Scientist: The site we're aiming at on Gar1, an archaeal H/ACA RNA-protein complex protein, looks awkward. It has a greasy, partly aromatic surface, with acidic and other polar groups close by. A binder must bury oily side chains without stranding the polar ones. How does the starting nanobody handle that? Here are the two chains, each numbered sequentially from its first residue.
Target: MATKGKRLGTVLHVLNDQVIVRSGKLNIKRVLNATVVTAEKQQIGTVYDVFGPVGHPYVSIKVFASVKREELPQMTVFLR
Starting nanobody: EVQLVESGGGLVQAGGSLRLSCVASGITLEGHRVAWYRQPPGNERDWVATIIDTLPLYADSVKGRFTVSRDNAKNTLYLQMNSLEPEDTATYYCWDKKERIWGQGTLVTVSS

In silico complex, binder last:
Amino acid sequence: MATKGKRLGTVLHVLNDQVIVRSGKLNIKRVLNATVVTAEKQQIGTVYDVFGPVGHPYVSIKVFASVKREELPQMTVFLR
Amino acid sequence: EVQLVESGGGLVQAGGSLRLSCVASGITLEGHRVAWYRQPPGNERDWVATIIDTLPLYADSVKGRFTVSRDNAKNTLYLQMNSLEPEDTATYYCWDKKERIWGQGTLVTVSS
């Protein structure tokens, strides 16, 4: 099943130009490089890596330079 | 040539401790996403811990017992394993995301 519009998870950590989200089960091949958006459909970045447990992986997202990263902690984000 | 070499594995009694090292050559680990994985006998390779910059992340099964760290001066990734259980028996591998390389592994056997 395509993962468009799927809730990815809540931002746990912000590290320089990346954010870390803990997610549910994902199809890694379809998710890598996918665009990540807020609930308001604002694009914040792209999926850079998926790691950790298969059923509850961590997802790191490369955040676009224009995004105010201080606003991202605890925000819920989605796959576009 | 880029290599990751794990060491520090061995036989240890349940409840004991071991410290694994992963020494990199041909690259500098600072700034890289590096991780520990393990492969129990007859099973798939499982994620154990990752360090991103200064942020460590752990599998639930090892959280509170294992500590991942990186010493940039020694170009080495460490895994401190405390309160070892027989279920921790596995070959432990170091992984570098940027170079997409694995080490050769170091065997940890935890006896009951």
């Amino acid at each position: 099943m395509a993962t468009k519009g799927k809730r990815l998870g809540t931002v746990l950590h912000v590290l320089n130009d990346q954010v870390i989200v803990r997610s549910g089960k994902l199809n890694i091949k379809r998710v890598l490089n996918a665009t990540v958006v807020t609930a308001e459909k604002q694009q914040i970045g792209t999926v850079y890596d998926v790691f950790g447990p298969v059923g509850h992986p961590y997802v790191s997202i490369k955040v676009f330079a224009s995004v105010k990263r201080e606003e991202l902690p605890q925000m819920t984000v989605f796959l576009r | 040539e880029v290599q990751l070499v794990e060491s520090g594995g061995g036989l240890v009694q349940a409840g004991g401790s071991l410290r694994l090292s992963c020494v990199a050559s041909g690259i500098t680990l600072e700034g890289h996403r590096v991780a520990w994985y393990r492969q129990p006998p007859g099973n798939e390779r499982d994620w154990v811990a990752t360090i991103i910059d200064t942020l460590p992340l752990y599998a639930d099964s090892v959280k509170g017992r294992f500590t991942v760290s990186r010493d940039n001066a020694k170009n080495t990734l460490y895994l401190q394993m405390n309160s070892l259980e027989p279920e921790d028996t596995a070959t432990y591998y170091c992984w570098d995301k940027k170079e997409r390389i694995w080490g050769q592994g170091t065997l940890v056997t935890v006896s009951s």

Colleague: It splits the work. On the target, L15, I20 and F51 supply much of the grease, while N16, D17 and D49 are polar. In the binder, CDR2 residues T50, I52, L55 and L57 cover the greasy part, helped by framework W47, which lies on the target's F51, G52, P53 and Y58. R33 in CDR1 and K97 in CDR3 both form salt bridges with the target's D49. Keep in mind that the structures and the effects on binding are all computed, read from how a structure prediction model scores the interface; nothing here is measured.

Scientist: Start in CDR2. If we swap in the L57N, Y58L mutant, does the binder hold onto the target any differently?

Colleague: Yes, it is predicted to lose hold, so the start remains the best design so far. L57 rests on the target's F51 and Y58, whereas the binder's own Y58 makes only slight contact with the target's Y58. With both edits in, the model no longer settles on a trustworthy placement. Putting polar asparagine where leucine met two aromatic rings probably hurts, but the edits came as a pair, so L57N can't take all the blame.

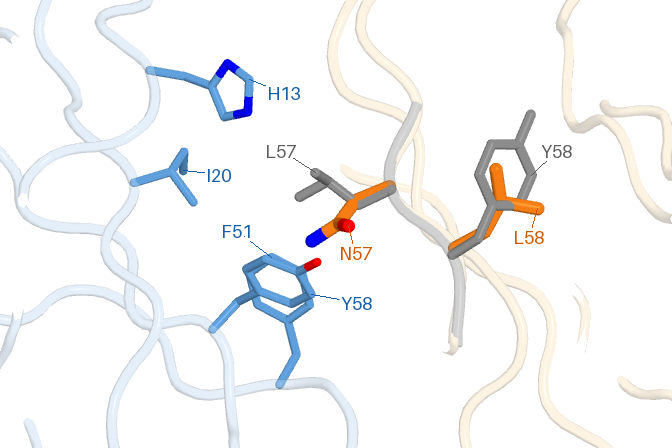
Close-up of L57N and Y58L laid onto the earlier design's pose, with the old side chains gray, the new ones orange and the target's H13, I20, F51 and Y58 blue. Only one of the repeated predictions is pictured each time, with dashes for its possible hydrogen bonds; the text goes by what most predictions agree on, which may be fewer bonds.

Scientist: Now three neighbours in CDR1. Verdict on E30S, G31K, H32S?

Colleague: Beneficial, by the model's reckoning, so all three edits carry forward. The contacts don't tell us why: none of these positions has a steady contact with the target before or after. An indirect effect on the loop is possible, but nothing here demonstrates it, and we can't say which of the three matters.

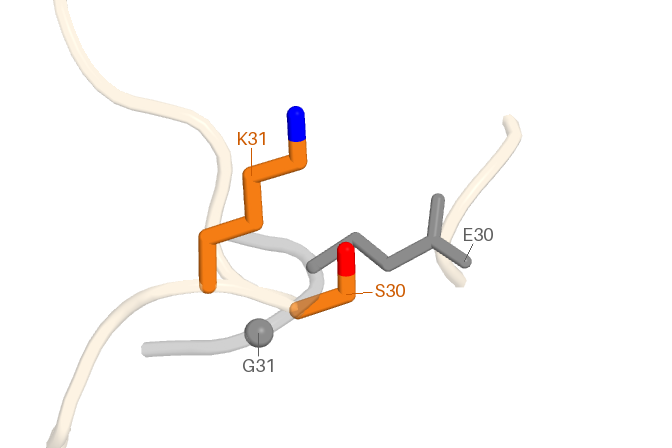
Close-up of E30S and G31K in CDR1, where no target residue is close enough to be drawn.

Scientist: Back to CDR2. In which direction does D53Q, P56I push binding?

Colleague: Upward, and by a large predicted margin; both edits stay. D53 had one hydrogen bond, to the target's N16. Q53 lies against L15, and its side chain hydrogen-bonds to the backbone of N16 and to D17. A likely reason is that glutamine is longer than aspartate and uncharged, so it can sit near the acidic D17 without repulsion. Residue 56 touches nothing steadily in either form, so any contribution from P56I stays unresolved.

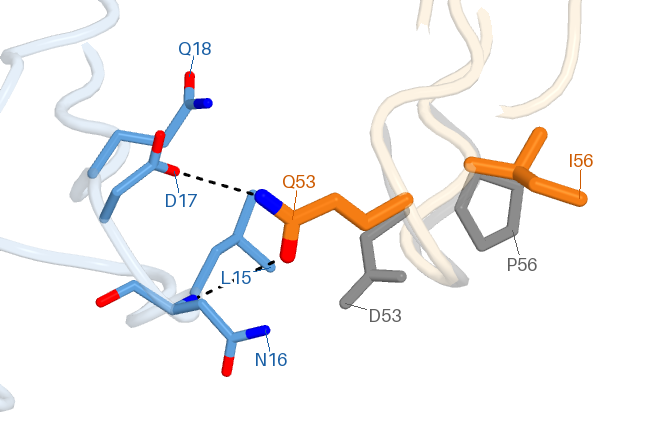
Close-up of D53Q and P56I beside the target's L15, N16, D17 and Q18.

Scientist: I am working through a panel of designs and would really appreciate your view: does I52F, L55I make the binder stick better to the target?

Colleague: No, it makes predicted binding much worse, and the best design so far is unchanged. There, I52 packs against the target's L15 and F51, and L55 against H13 and L15. The mutant has no reliable modelled pose, so we can't trace new contacts. Phenylalanine is greasy too, but bulkier than isoleucine, and may not fit. That is only an inference, since L55 changed at the same time.

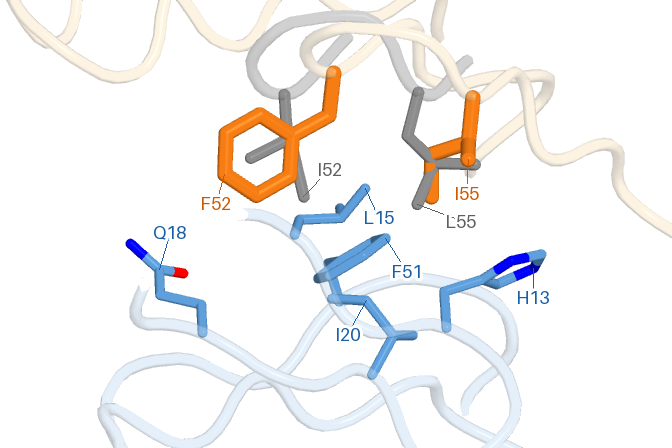
Close-up of I52F and L55I with the target's H13, L15, Q18, I20 and F51.

Scientist: Does T50W, L55I strengthen how the binder holds onto the target?

Colleague: No, binding gets far weaker in the prediction, and neither edit is kept. T50 is a small CDR2 residue sitting on the target's F51; L55 covers H13 and L15. Again the model finds no placement it trusts. Tryptophan could in principle stack on an aromatic ring, but it is much larger than threonine, and crowding is a plausible cause. L55I is a second possible contributor.

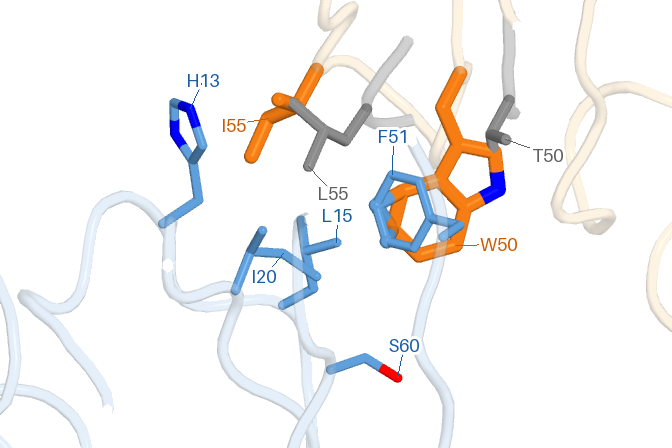
Close-up of T50W and L55I with the target's H13, L15, I20, F51 and S60.

Scientist: If we swap in the R33K, T50M, L55I mutant, does the binder hold onto the target any differently?

Colleague: Yes, it is expected to lose hold badly, so we stay with the best design so far. In that design, R33 hydrogen-bonds to the target's Q18 and S60, packs on Y48 and D49, and pairs with D49. K33 keeps only the salt bridge. M50 still meets F51, and I55 still meets H13 and L15. New links elsewhere, a hydrogen bond from the backbone of the binder's Y58 to the target's Y58 and a salt bridge from D60 to R22, don't make up for it. Lysine has the same charge but fewer hydrogen-bonding groups, which probably matters, though three edits moved together.

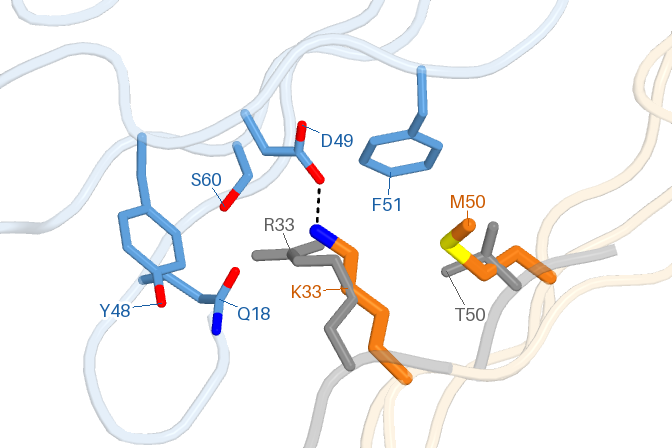
Close-up of R33K and T50M with the target's Q18, Y48, D49, F51 and S60.

Scientist: Verdict on L29I, K97L, one edit in CDR1 and one in CDR3?

Colleague: Beneficial, as predicted, and both are carried forward. K97 packed on the target's Y48 and D49 and formed a salt bridge with D49. L97 gives up that charge pair but packs on D49 and F51. Since R33 still pairs with D49, gaining greasy contact with F51 may be worth more than a second positive charge. L29I has no steady target contact, and its share is unknown.

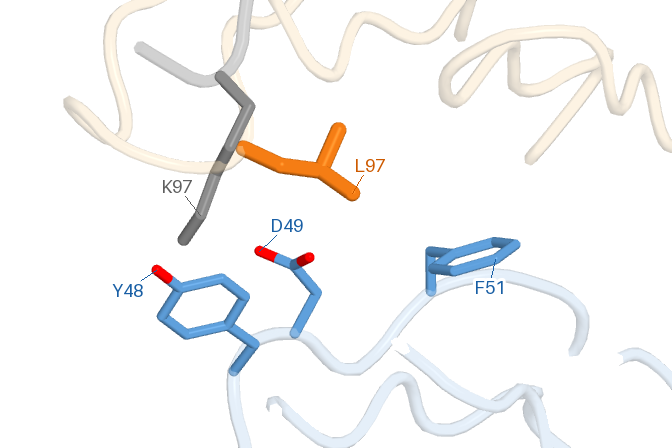
Close-up of K97L with the target's Y48, D49 and F51.

Scientist: So L97 is now in the best design so far. In which direction does T54S, L97T push binding?

Colleague: Downward, steeply, according to the model, so L97 and T54 stay. T97 still packs on the target's D49 but no longer on F51. R33 picks up hydrogen bonds to Q18 and S60, yet the design ranks far lower. The shorter, more polar threonine probably gives up useful greasy contact. Residue 54 has no steady contact either way, so the contacts offer no case against T54S.

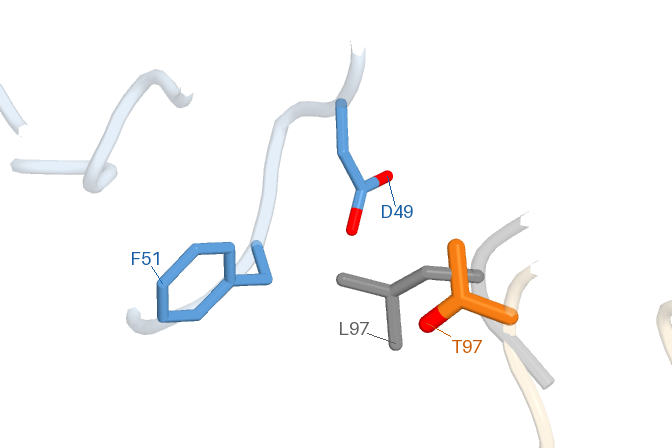
Close-up of L97T with the target's D49 and F51.

Scientist: I'd value your view on another pairing: does Q53S, L97T make the binder stick better to the target?

Colleague: No, it makes modelled binding much worse, and both edits are dropped. S53 loses the packing on the target's L15 and the hydrogen bonds to N16 and D17, leaving a faint touch on N16. T97 gains a hydrogen bond to D49 but loses F51. R33 again adds hydrogen bonds to Q18 and S60. Serine is probably too short to do glutamine's job, but two contact sites changed at once, so the damage can't be divided between them.

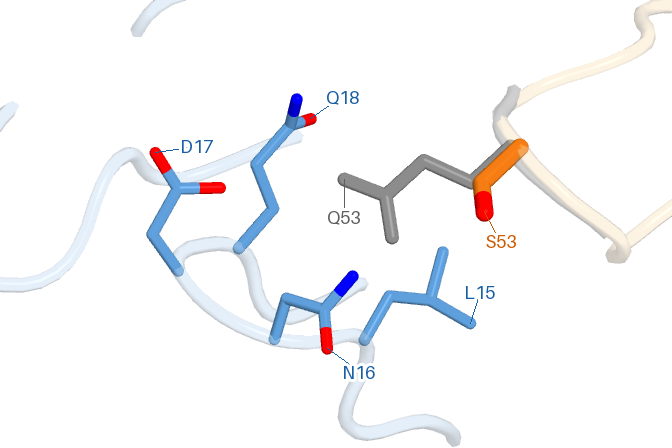
Close-up of Q53S with the target's L15, N16, D17 and Q18.

Scientist: Does Q53G, L97N strengthen how the binder holds onto the target?

Colleague: No, predicted binding gets far weaker, and the best design so far stands. Glycine has no side chain, so G53 has no steady contact with the target at all. N97 hydrogen-bonds to D49 and packs on it, but loses F51. The extra hydrogen bonds from R33 to Q18 and S60 appear here too. Polar gains around D49 don't seem to pay for what is lost at the other two contacts.

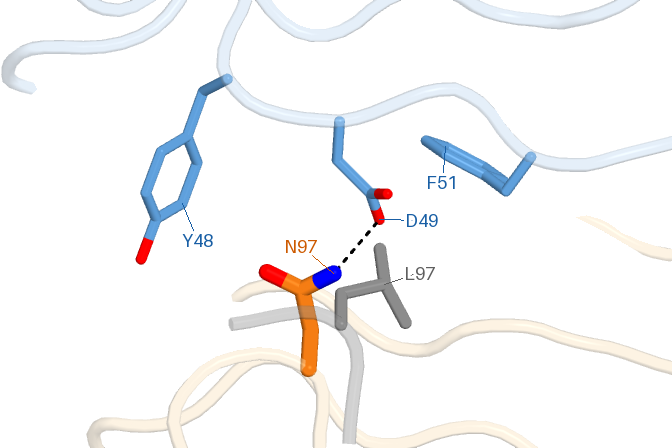
Close-up of L97N with the target's Y48, D49 and F51.

Scientist: If we swap in the T50Y, I52L mutant, does the binder hold onto the target any differently?

Colleague: Yes, it is predicted to lose its hold by a wide margin; T50 and I52 remain. Y50 still packs on the target's F51. L52 keeps L15 but trades F51 for Q18. Q53, though unedited, loses its hydrogen bonds to N16 and D17. Perhaps the larger tyrosine or the reshaped leucine shifts the loop, but the pair doesn't let us say which.

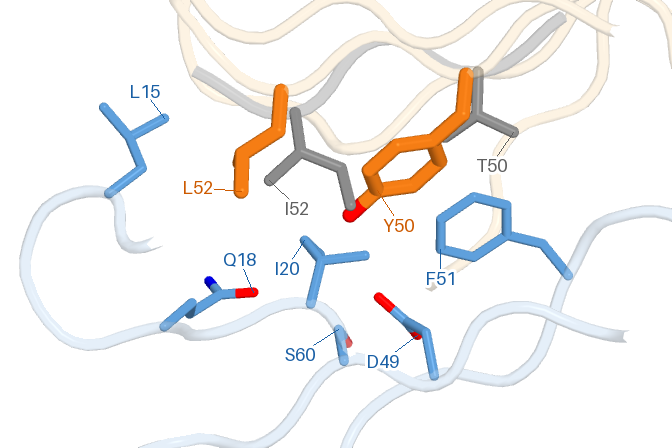
Close-up of T50Y and I52L with the target's L15, Q18, I20, D49, F51 and S60.

Scientist: Verdict on L97V, R100Y, both in CDR3?

Colleague: Detrimental, and heavily so in the prediction; neither edit is kept. V97 still packs on the target's D49 but loses F51. R100 made only marginal contact with L32, and Y100 has no steady contact. Valine is greasy but shorter than leucine, so reach may matter as well as oiliness. R100Y came along with it, so that remains tentative.

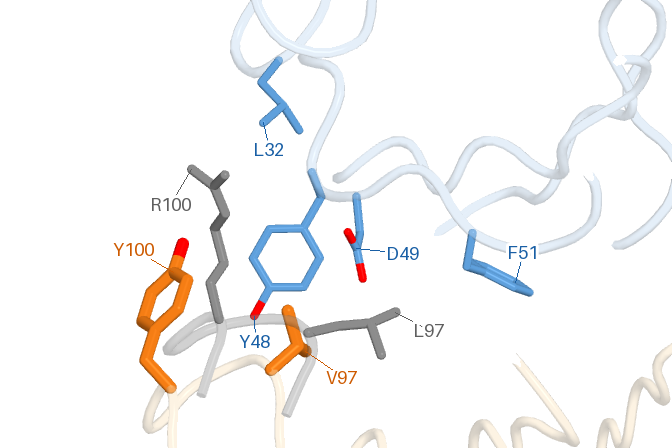
Close-up of L97V and R100Y with the target's L32, Y48, D49 and F51.

Scientist: In which direction does T50S, L97Y push binding?

Colleague: Downward, and far, as modelled, so the best design so far holds. The contacts don't explain this one: S50 still packs on the target's F51, and Y97 still packs on both D49 and F51. Touching F51 from position 97 is evidently not enough by itself. Tyrosine's bulk could be a problem, but T50S changed too.

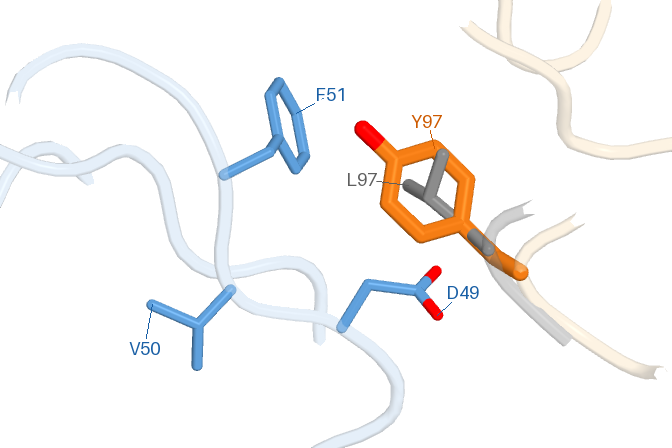
Close-up of L97Y with the target's D49, V50 and F51.

Scientist: And R33I, L97T: does that make the binder stick better to the target?

Colleague: No, it makes computed binding much worse, and both edits are rejected. I33 keeps contact with the target's Y48 but loses D49, including the salt bridge. T97 packs on Y48 and D49 and hydrogen-bonds to D49, but loses F51. Isoleucine has no charge to offer the acidic D49, a likely part of the loss, alongside the change at 97.

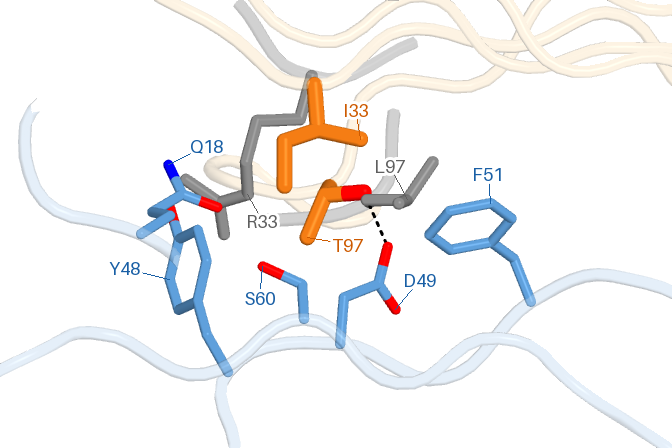
Close-up of R33I and L97T with the target's Q18, Y48, D49, F51 and S60.

Scientist: Does V34N, Q53S, L97T strengthen how the binder holds onto the target?

Colleague: No, binding is predicted to get far weaker, and nothing carries forward. S53 barely reaches the target's N16. T97 swaps F51 for Y48 while holding D49 with packing and a hydrogen bond. R33 gains a hydrogen bond to Q18 but loses its packing and salt bridge with D49, and R100's side chain bonds to the backbone of Y48. Losing that charge pair probably hurts. V34N has no steady contact before or after, so its role is unclear.

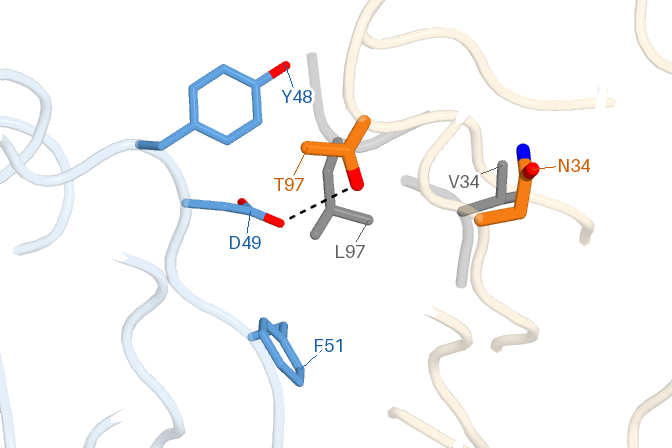
Close-up of V34N and L97T with the target's Y48, D49 and F51.

Scientist: If we swap in the I52M, L55Q mutant, does the binder hold onto the target any differently?

Colleague: Yes, it is predicted to lose hold by a large margin, so the best design so far stays as it was. I52 gives up its place on the target's L15 and F51, and L55 its place on H13 and L15, with no dependable pose to show what replaces them. Polar glutamine probably suits L55's greasy contact with L15 poorly, though flexible methionine at 52 may also contribute.

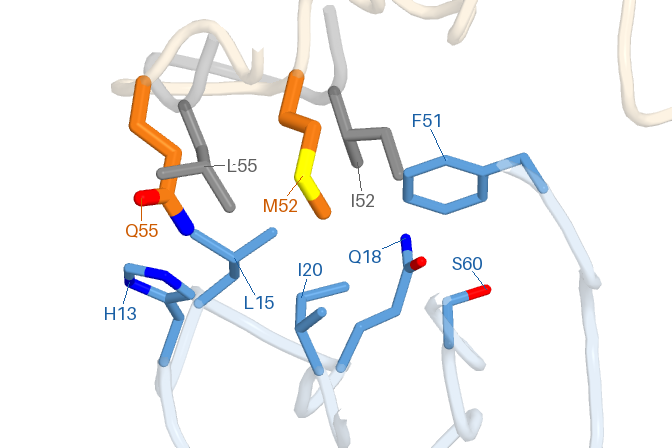
Close-up of I52M and L55Q laid onto the earlier design's pose, with the target's H13, L15, Q18, I20, F51 and S60.

Scientist: Which design comes out on top, then?

Colleague: The one carrying L29I, E30S, G31K, H32S, D53Q, P56I and K97L. It ranks far above the start in the predictions, with moderate confidence in its modelled interface. Whether it really binds is unknown.
Final nanobody: EVQLVESGGGLVQAGGSLRLSCVASGITISKSRVAWYRQPPGNERDWVATIIQTLILYADSVKGRFTVSRDNAKNTLYLQMNSLEPEDTATYYCWDLKERIWGQGTLVTVSS

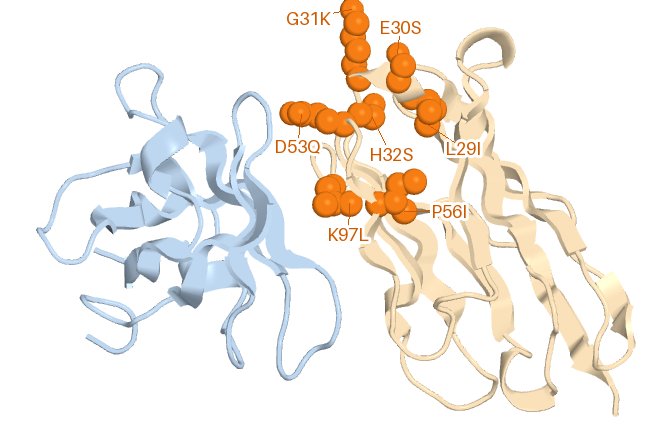
The whole final complex, with the target pale blue, the binder pale orange and the side chains that differ from the start shown as orange spheres.

Scientist: What does this target want from a binder?

Colleague: The predictions favor a snug greasy surface with a few well-placed polar groups. In CDR2, T50, I52, L55 and L57 cover the target's L15 and F51, along with H13 and Y58. They favor keeping a small residue at 50, isoleucine at 52 and leucine at 55 and 57. Every replacement tried there ranked lower, but always in company, so no single swap is proven harmful. W47 also covers F51 and was never varied.

At 53, a side chain with glutamine's reach and neutral polarity is favored, meeting L15, N16 and D17; serine and glycine lost those contacts. At 33, keep arginine for D49: lysine held the charge pair but lost other contacts, and isoleucine lost the pair itself.

At 97, leucine is favored. Threonine, asparagine and valine all lost F51, while tyrosine kept it and still ranked far lower, so both greasiness and fit seem to count. Avoid trading that contact for extra hydrogen bonds to D49, and avoid forcing bulk into CDR2. The helpful edits at 30 to 32 touch nothing steadily, so treat them as an unexplained gain, not a rule.